Researcher: The site on this Pedobacter DUF2141 domain-containing protein mixes greasy side chains with carboxylates. How does a nanobody cover the former without leaving the latter cut off from water and unpaired?

The target is: MKQIIKSIAIIIMVISLTNLKSFGQEALNIKVSNIKINSGKIIVEIYNAKNNWLKTPFRKVVLLTNQEVQTASFQVPYGNYAVTIYQDLNSNGETDMNFIGIPKEPVGFGNNYKPFGEPKYESCLIAFTATLKPQEIKLYKVF

The starting nanobody is: QVQLVESGGGLVQPGRSLRLSCAASGYDLSLGPSAWYRQAPGKQRELVASINFLRKTKYADSVKGRFTISRDNGKNTVYLQMNSLKPEDTAVYYCNVGIDSYWGQGTQVTVSS

Modelled complex:
């Protein structure tokens, strides 16, 4: 009786583990273009809940600026994600105390949305599905 | 005409909290950056905290973990929550907003036994 219970528990655990691996961690790839070469770093953030919008990203990827084009890759379930990107030009650290809150840094948003002021969550959403077309977000300067 | 009305300063004991408010009129705070600066007697004005249009924040090392800047777009107001106040936080605190750099008149914060 104890051996049968242990065998059932092992089978249930194996089934649970294989189901976890079969659910929904897919590569969400976002090509980032128009990068200012050799200038700071690219911060790509995705959000999966409006309550966390512009507060706590669900995932974050940091990209180099050694090319005009880079790709961010996220291992995430299918679903809706709002995308924000900025090029943090001042990562060299000399003037962190003089942060001016900067519209001059290049930015980008899901759907290549260009907000006037603070971006809206719904406008930055992309639907990540198995048939999602290749995503490219072109950085631009707000000013 | 841009106007900034700062409030929330005062005299408090060490270890207590204050919340500063900067209510803006004539300028929409969601369009650009906002910041809090402070100036203690005999010292240069220094950046304390800033928040940009993406709500990214920066803090002076001396206040990290104790102070929090935030923006309420509905009230067109930027806040500075100041926790665990120390005597060295004593200063006049100034609100600064926008790319054109509009300044408030300042509010006194005094931390003393």
């Amino acid at each position: 009786m104890k051996q049968i219970i242990k065998s059932i528990a092992i089978i249930i655990m194996v089934i649970s583990l294989t189901n976890l691996k079969s659910f929904g961690q897919e590569a969400l790839n976002i090509k980032v273009s128009n990068i200012k070469i050799n200038s700071g770093k690219i911060i790509v953030e995705i959000y999966n809940a409006k309550n966390n919008w512009l507060k706590t990203p669900f995932r974050k990827v940091v990209l180099l600026t050694n090319q005009e084009v880079q790709t961010a890759s996220f291992q995430v379930p299918y679903g809706n994600y709002a995308v924000t990107i900025y090029q943090d030009l001042n990562s060299n650290g000399e003037t962190d105390m003089n942060f001016i809150g900067i519209p001059k840094e290049p930015v980008g948003f899901g759907n290549n949305y260009k907000p006037f002021g603070e971006p809206k969550y719904e406008s930055c959403l992309i639907a990540f599905t198995a048939t999602l077309k290749p995503q490219e977000i072109k950085l631009y300067k707000v000013f | 005409q841009v106007q900034l009305v700062e409030s929330g300063g005062g005299l408090v004991q060490p270890g207590r909290s204050l919340r500063l408010s900067c209510a803006a009129s004539g300028y929409d705070l969601s369009l650009g950056p906002s910041a809090w600066y402070r100036q203690a007697p005999g010292k240069q004005r220094e950046l304390v905290a800033s928040i940009n249009f993406l709500r990214k924040t920066k803090y002076a090392d001396s206040v990290k973990g104790r102070f929090t800047i935030s923006r309420d777009n509905g009230k067109n107001t930027v806040y500075l929550q100041m926790n665990s106040l120390k005597p060295e936080d004593t200063a006049v605190y100034y609100c600064n907003v926008g790319i054109d750099s509009y300044w408030g008149q300042g509010t006194q914060v005094t931390v003393s036994s």

Modeller: We can compare mutants with the parent, meaning the best design so far. Every structure and outcome here is a computed prediction, untested by experiment. Numbering runs sequentially along each chain, without an antibody scheme.

Initially, the binder's CDR2 loop sets Phe53 and Leu54 against the target's Phe109 and Pro119. Binder Arg55 and Arg71 pair with target Glu118, and binder Lys56 with target Glu45.

Researcher: What happens to binding when the binder carries Leu54Ser/Lys58Val?

Modeller: It is predicted to deteriorate sharply. In the parent's CDR2, Leu54 rests against the target's Tyr86, Phe109 and Pro119, and Lys58 against its Phe99. The mutant has no reliable pose. Small, polar serine may leave that hydrophobic patch uncovered, but either mutation could be responsible.

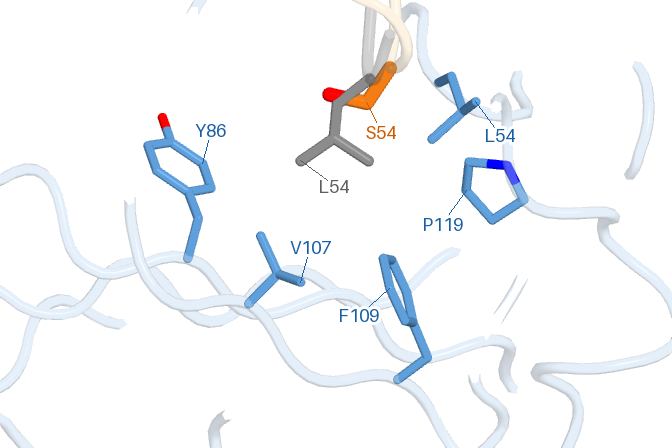
Leu54Ser is overlaid on the parent's pose, with the old side chain gray, the new one orange, and target residues including Tyr86, Phe109 and Pro119 blue. Dashes in these pictures mark polar contacts in a single prediction; the text counts only contacts that most of the models share.

Researcher: How does Phe53Leu/Leu54Arg alter recognition?

Modeller: Predicted recognition worsens greatly. The parent's Phe53 touches the target's Val107, Phe109, Gly117, Pro119 and Val142, whereas the mutant cannot be placed with confidence. Putting a charge into neighbouring Leu54's greasy seat is plausibly costly.

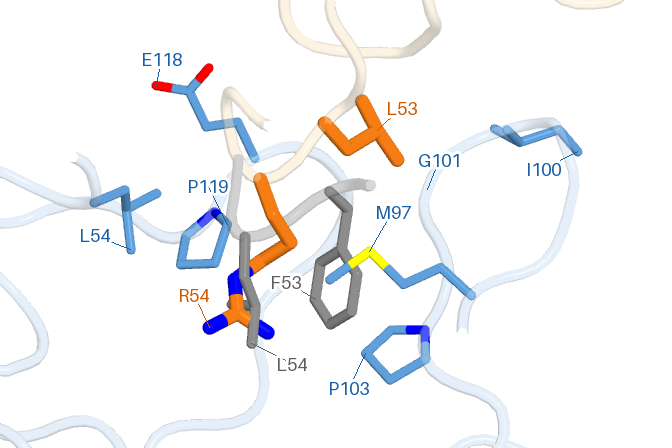
Phe53Leu/Leu54Arg is shown with target residues including Ile100, Pro103, Glu118 and Pro119.

Researcher: Is Ser30Thr/Phe53Trp an improvement or a regression?

Modeller: A predicted regression. Position 30, in CDR1, keeps its backbone hydrogen bond to target Glu118. Tryptophan meets the target's Gly117, Glu118 and Val142 but loses Val107, Phe109 and Pro119, suggesting that the larger ring fits less well.

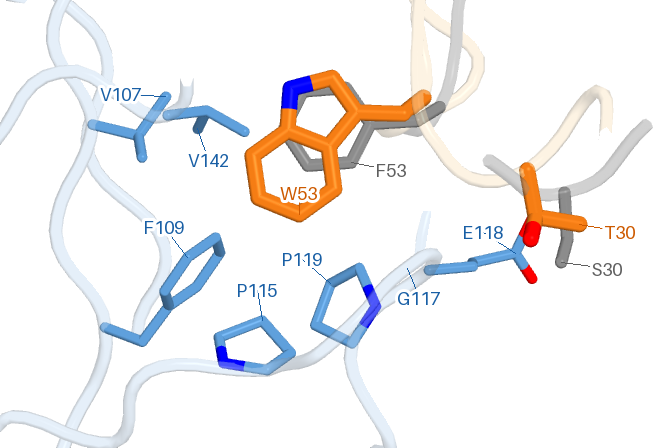
Ser30Thr/Phe53Trp appears with target Phe109, Gly117, Glu118 and Val142.

Researcher: Before I order Phe53Tyr/Arg55Tyr, does it hurt binding?

Modeller: Yes, binding is expected to suffer. Tyr53 keeps most of phenylalanine's contacts, while Tyr55 replaces the salt bridge to target Glu118 with a hydrogen bond and packing. Losing that charge pair may matter, though the pose also shifts.

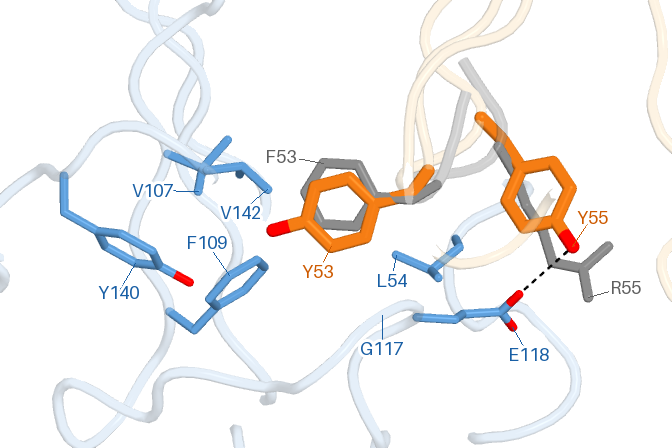
Phe53Tyr/Arg55Tyr is drawn with the target's Leu54, Phe109, Glu118 and Val142.

Researcher: What does Ser30Asp/Ile99Tyr do to binding?

Modeller: Predicted binding improves, and this becomes the parent. Asp30 keeps the backbone bond. In CDR3, position 99 moves from the target's Pro103 and Phe143 to its Ile102 and Lys104, whose hydrocarbon portions can suit a ring. The pose shifts, bringing binder Pro33 and Ser50 onto target Ile102 and pairing binder Lys58 with target Asp88. The benefit may come from this whole rearrangement.

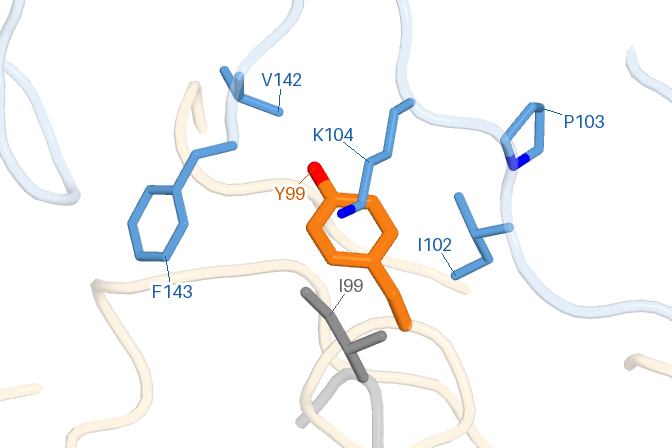
Ile99Tyr is shown with target Ile102, Pro103, Lys104 and Phe143.

Researcher: How does Leu29Val/Leu31Arg affect recognition?

Modeller: Modelled recognition improves, so both CDR1 mutations carry forward. Position 29 has no persistent target contact before or after. Leu31 lies against target Phe116, whereas Arg31 only grazes that residue and Gly117. Binder Asp30 gains packing against target Glu118, but the contacts hardly explain the gain.

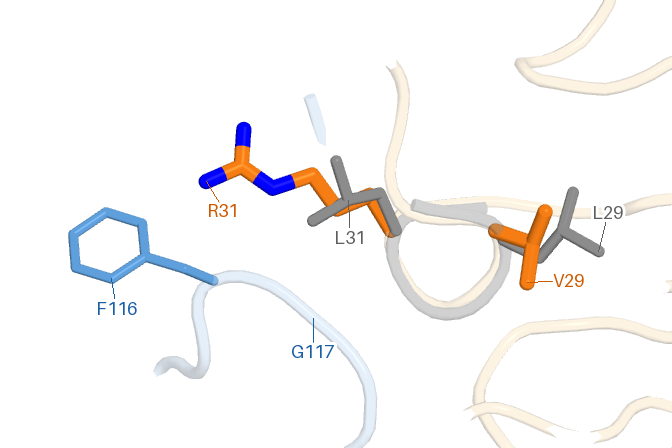
Leu29Val/Leu31Arg appears with target Phe116 and Gly117.

Researcher: Is Arg31Ser/Pro33Arg a step forward or back?

Modeller: A long step back in predicted binding. Arg31 has little contact to lose, but Pro33, also in CDR1, sits on target Ile102. No dependable pose emerges, perhaps because arginine replaces a compact ring that restrains the loop.

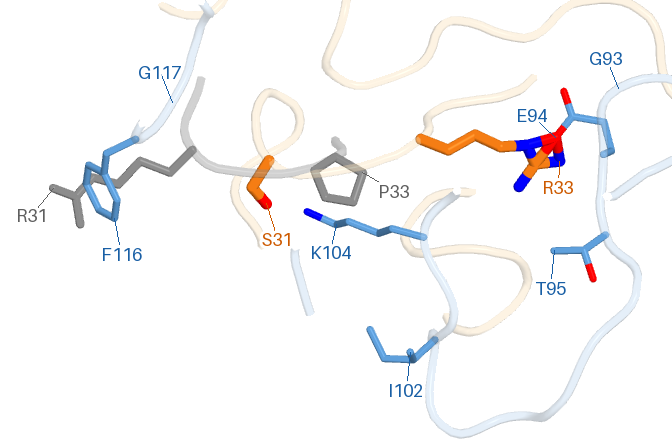
Arg31Ser/Pro33Arg is drawn with target Glu94, Ile102, Lys104 and Phe116.

Researcher: If I order Asp30Asn/Tyr99Gln, do I sacrifice binding?

Modeller: Yes, according to the prediction. Asn30 retains the backbone bond to target Glu118 but loses the packing. Gln99 still touches target Lys104 and hydrogen-bonds to the Ile102 backbone, yet gives up Pro103, which Tyr99 touches in this parent. A backbone bond between binder framework Leu47 and target Met97 also disappears. The new polar contact apparently cannot compensate.

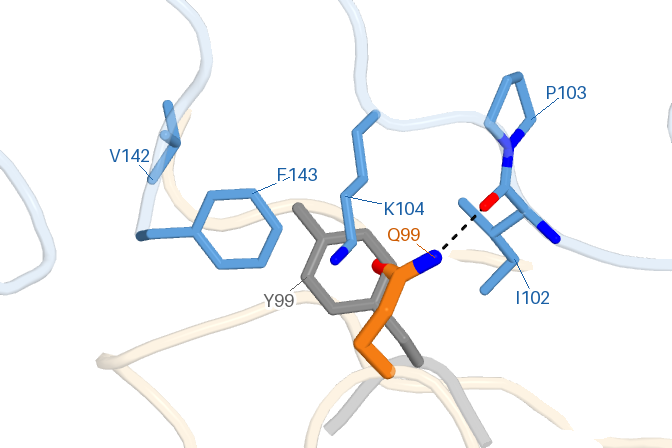
Tyr99Gln is shown with target Ile102, Pro103 and Lys104.

Researcher: What becomes of binding with Pro33Glu/Phe53Leu?

Modeller: It is expected to fall steeply. Glu33 still touches target Ile102 but brings negative charge near target Glu105. Leu53 keeps only Val142 of phenylalanine's target partners. Repulsion and poorer fit may both contribute.

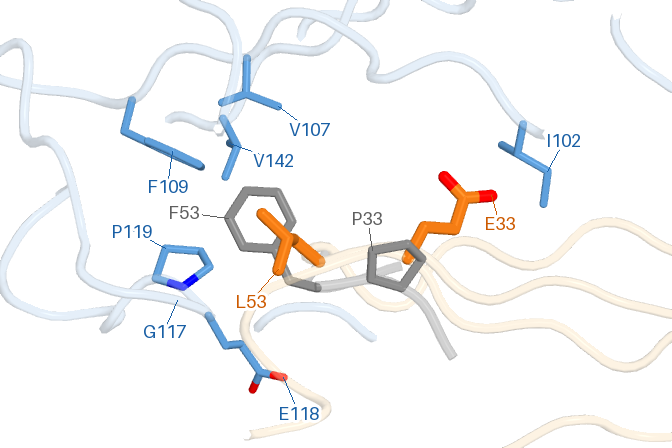
Pro33Glu/Phe53Leu appears with target Ile102, Phe109 and Val142.

Researcher: How does Pro33Ile/Leu54Asn change recognition?

Modeller: Computed recognition is far worse, with no trustworthy pose. Proline's fit against target Ile102 may be hard to mimic, and asparagine's amide seems ill suited to leucine's place beside target Tyr86 and Phe109.

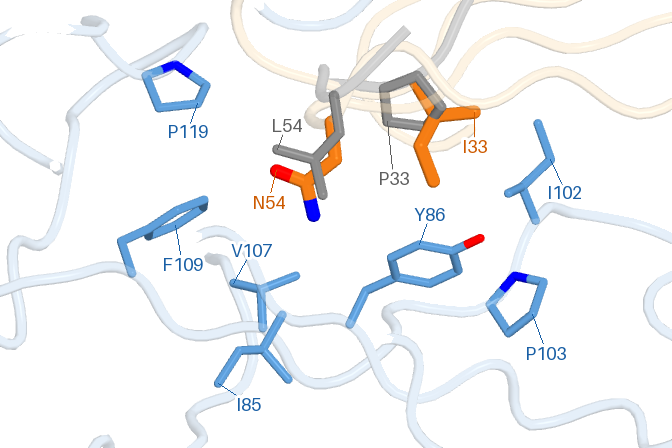
Pro33Ile/Leu54Asn is overlaid on the parent's pose with target Tyr86, Ile102, Phe109 and Pro119.

Researcher: Is Arg31Ser/Phe53Asn better or worse than the parent?

Modeller: Much worse in predicted binding, and its placement is uncertain. Since Arg31 only brushes the target, the likelier cause is polar asparagine facing the hydrophobic surface around target Val142.

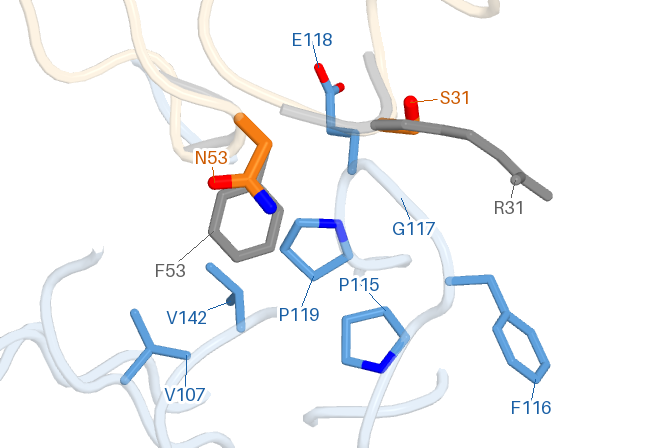
Arg31Ser/Phe53Asn is overlaid on the parent's pose with target Phe116, Gly117, Pro119 and Val142.

Researcher: Before Asp30Met/Tyr99Ser goes on the order sheet, does it harm binding?

Modeller: Yes, predicted binding suffers. Met30 keeps only the backbone bond to target Glu118, and Ser99 makes no lasting contact, probably being too short to reach target Pro103 and Lys104. Binder Leu47 again loses its bond to target Met97.

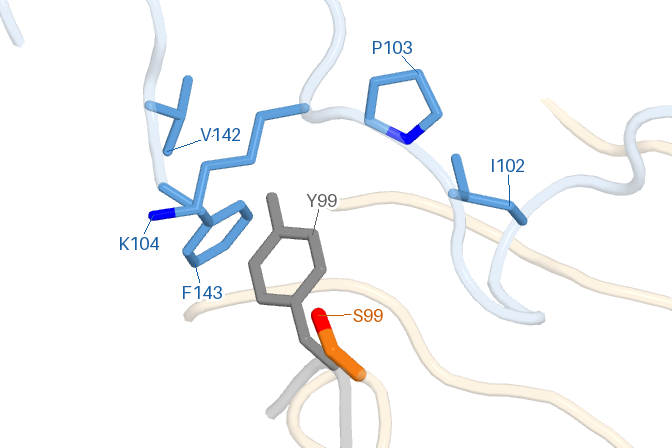
Tyr99Ser is drawn with target Ile102, Pro103 and Lys104.

Researcher: What happens with Ser50Ala/Tyr99Arg?

Modeller: Binding is predicted to weaken. The pose shifts, and CDR2 position 50 moves from target Ile102 to target Phe99. Arg99 keeps target Lys104 but loses Pro103. The binder's Pro33 packing, Leu47 backbone bond and Lys58 salt bridge to target Asp88 also go, so the cost may be spread widely.

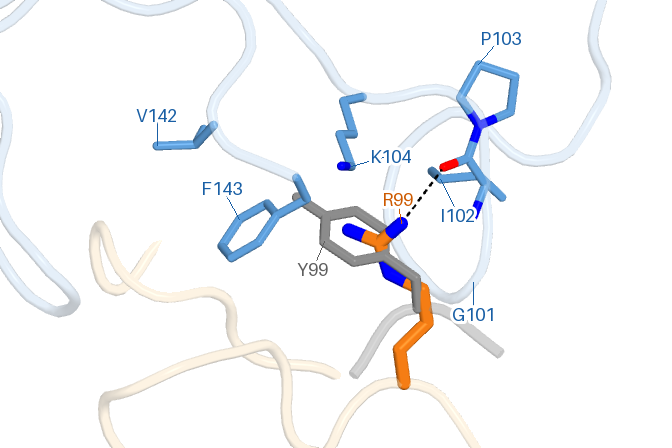
Tyr99Arg is shown with target Gly101, Ile102, Pro103 and Lys104.

Researcher: How does recognition respond to Leu54Tyr/Lys58Ala?

Modeller: It worsens greatly in the prediction. Tyr54 keeps the target's Tyr86 and Pro119 but trades its Phe109 for its Leu54 and Val107. Ala58 loses lysine's salt bridges to target Asp88 and Glu105, along with packing on Met97. Abandoning those carboxylates is a plausible cost, though tyrosine's bulk could also matter.

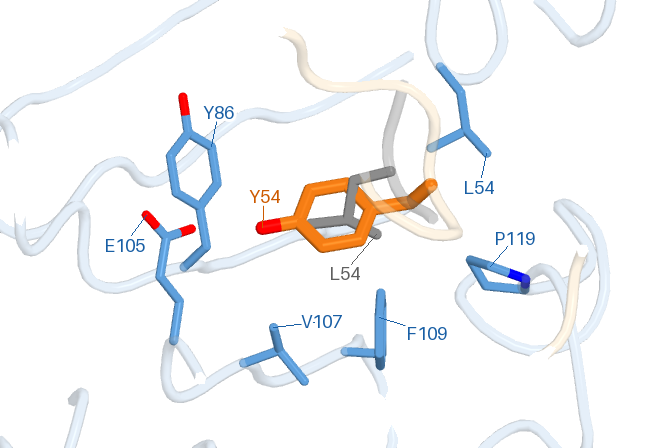
Binder Leu54Tyr appears with the target's Leu54, Tyr86, Val107, Phe109 and Pro119.

Researcher: Is Lys58Asn/Tyr99Trp an improvement or a regression?

Modeller: A large predicted regression, without a credible pose. Asparagine cannot reproduce lysine's salt bridges, and tryptophan may be too bulky for tyrosine's place against target Pro103 and Lys104.

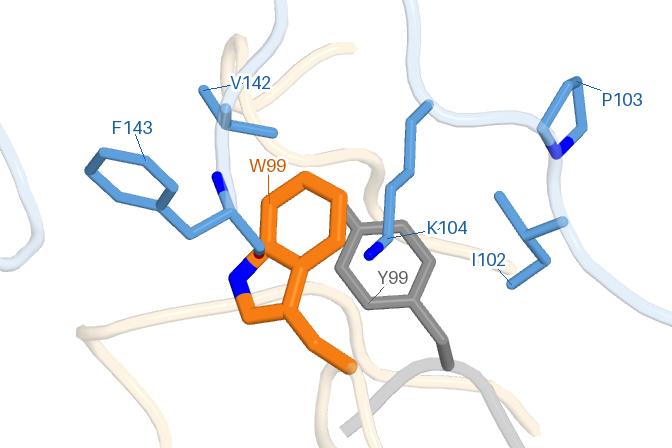
Tyr99Trp is overlaid on the parent's pose with target Ile102, Pro103 and Lys104.

Researcher: Before I order Asp28Lys/Phe53Met, does it hurt binding?

Modeller: No, it is predicted to help, and it becomes the parent. Position 28, in CDR1, has no stable target contact either way. Met53 keeps only target Gly117 and Val142, so the contacts do not explain the gain. Flexible methionine may fit more easily, or lysine may suit the acidic site from a distance.

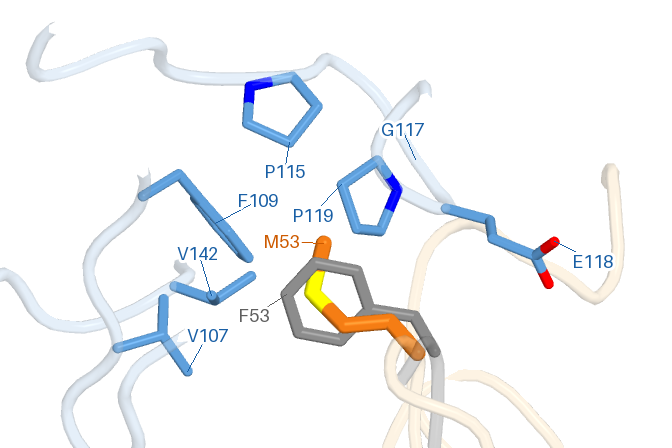
Phe53Met is drawn with target Phe109, Gly117, Pro119 and Val142.

Researcher: Which design comes out best overall?

Modeller: That one, with Asp28Lys/Leu29Val/Ser30Asp/Leu31Arg/Phe53Met/Ile99Tyr. It is predicted to bind far better than the start, and its interface is modelled with confidence.

Its sequence is: QVQLVESGGGLVQPGRSLRLSCAASGYKVDRGPSAWYRQAPGKQRELVASINMLRKTKYADSVKGRFTISRDNGKNTVYLQMNSLKPEDTAVYYCNVGYDSYWGQGTQVTVSS

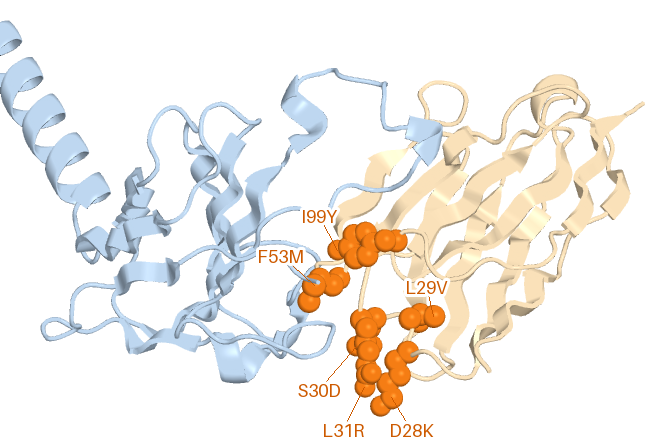
The final complex shows the target in pale blue and the binder in pale orange, with side chains that differ from the start as orange spheres.

Researcher: So what does this target want from a binder?

Modeller: The mutations come in pairs, so individual preferences are inferences. For packing, the predictions favor binder Leu54 against target Tyr86, Phe109 and Pro119, binder Pro33 against target Ile102, and binder Tyr99 along target Ile102 to Lys104. Position 53 accommodates methionine or phenylalanine, although mutants with leucine or tryptophan there fare worse.

They also favor positive partners for the carboxylates: binder Lys58 for target Asp88 and Glu105, Lys56 for target Glu45, and Arg55 and Arg71 for target Glu118, which also hydrogen-bonds with binder Asn73 and the Asp30 backbone. They argue against polar side chains at binder positions 53 and 54, removing the charge at 55 or 58, and replacing Pro33 or Tyr99.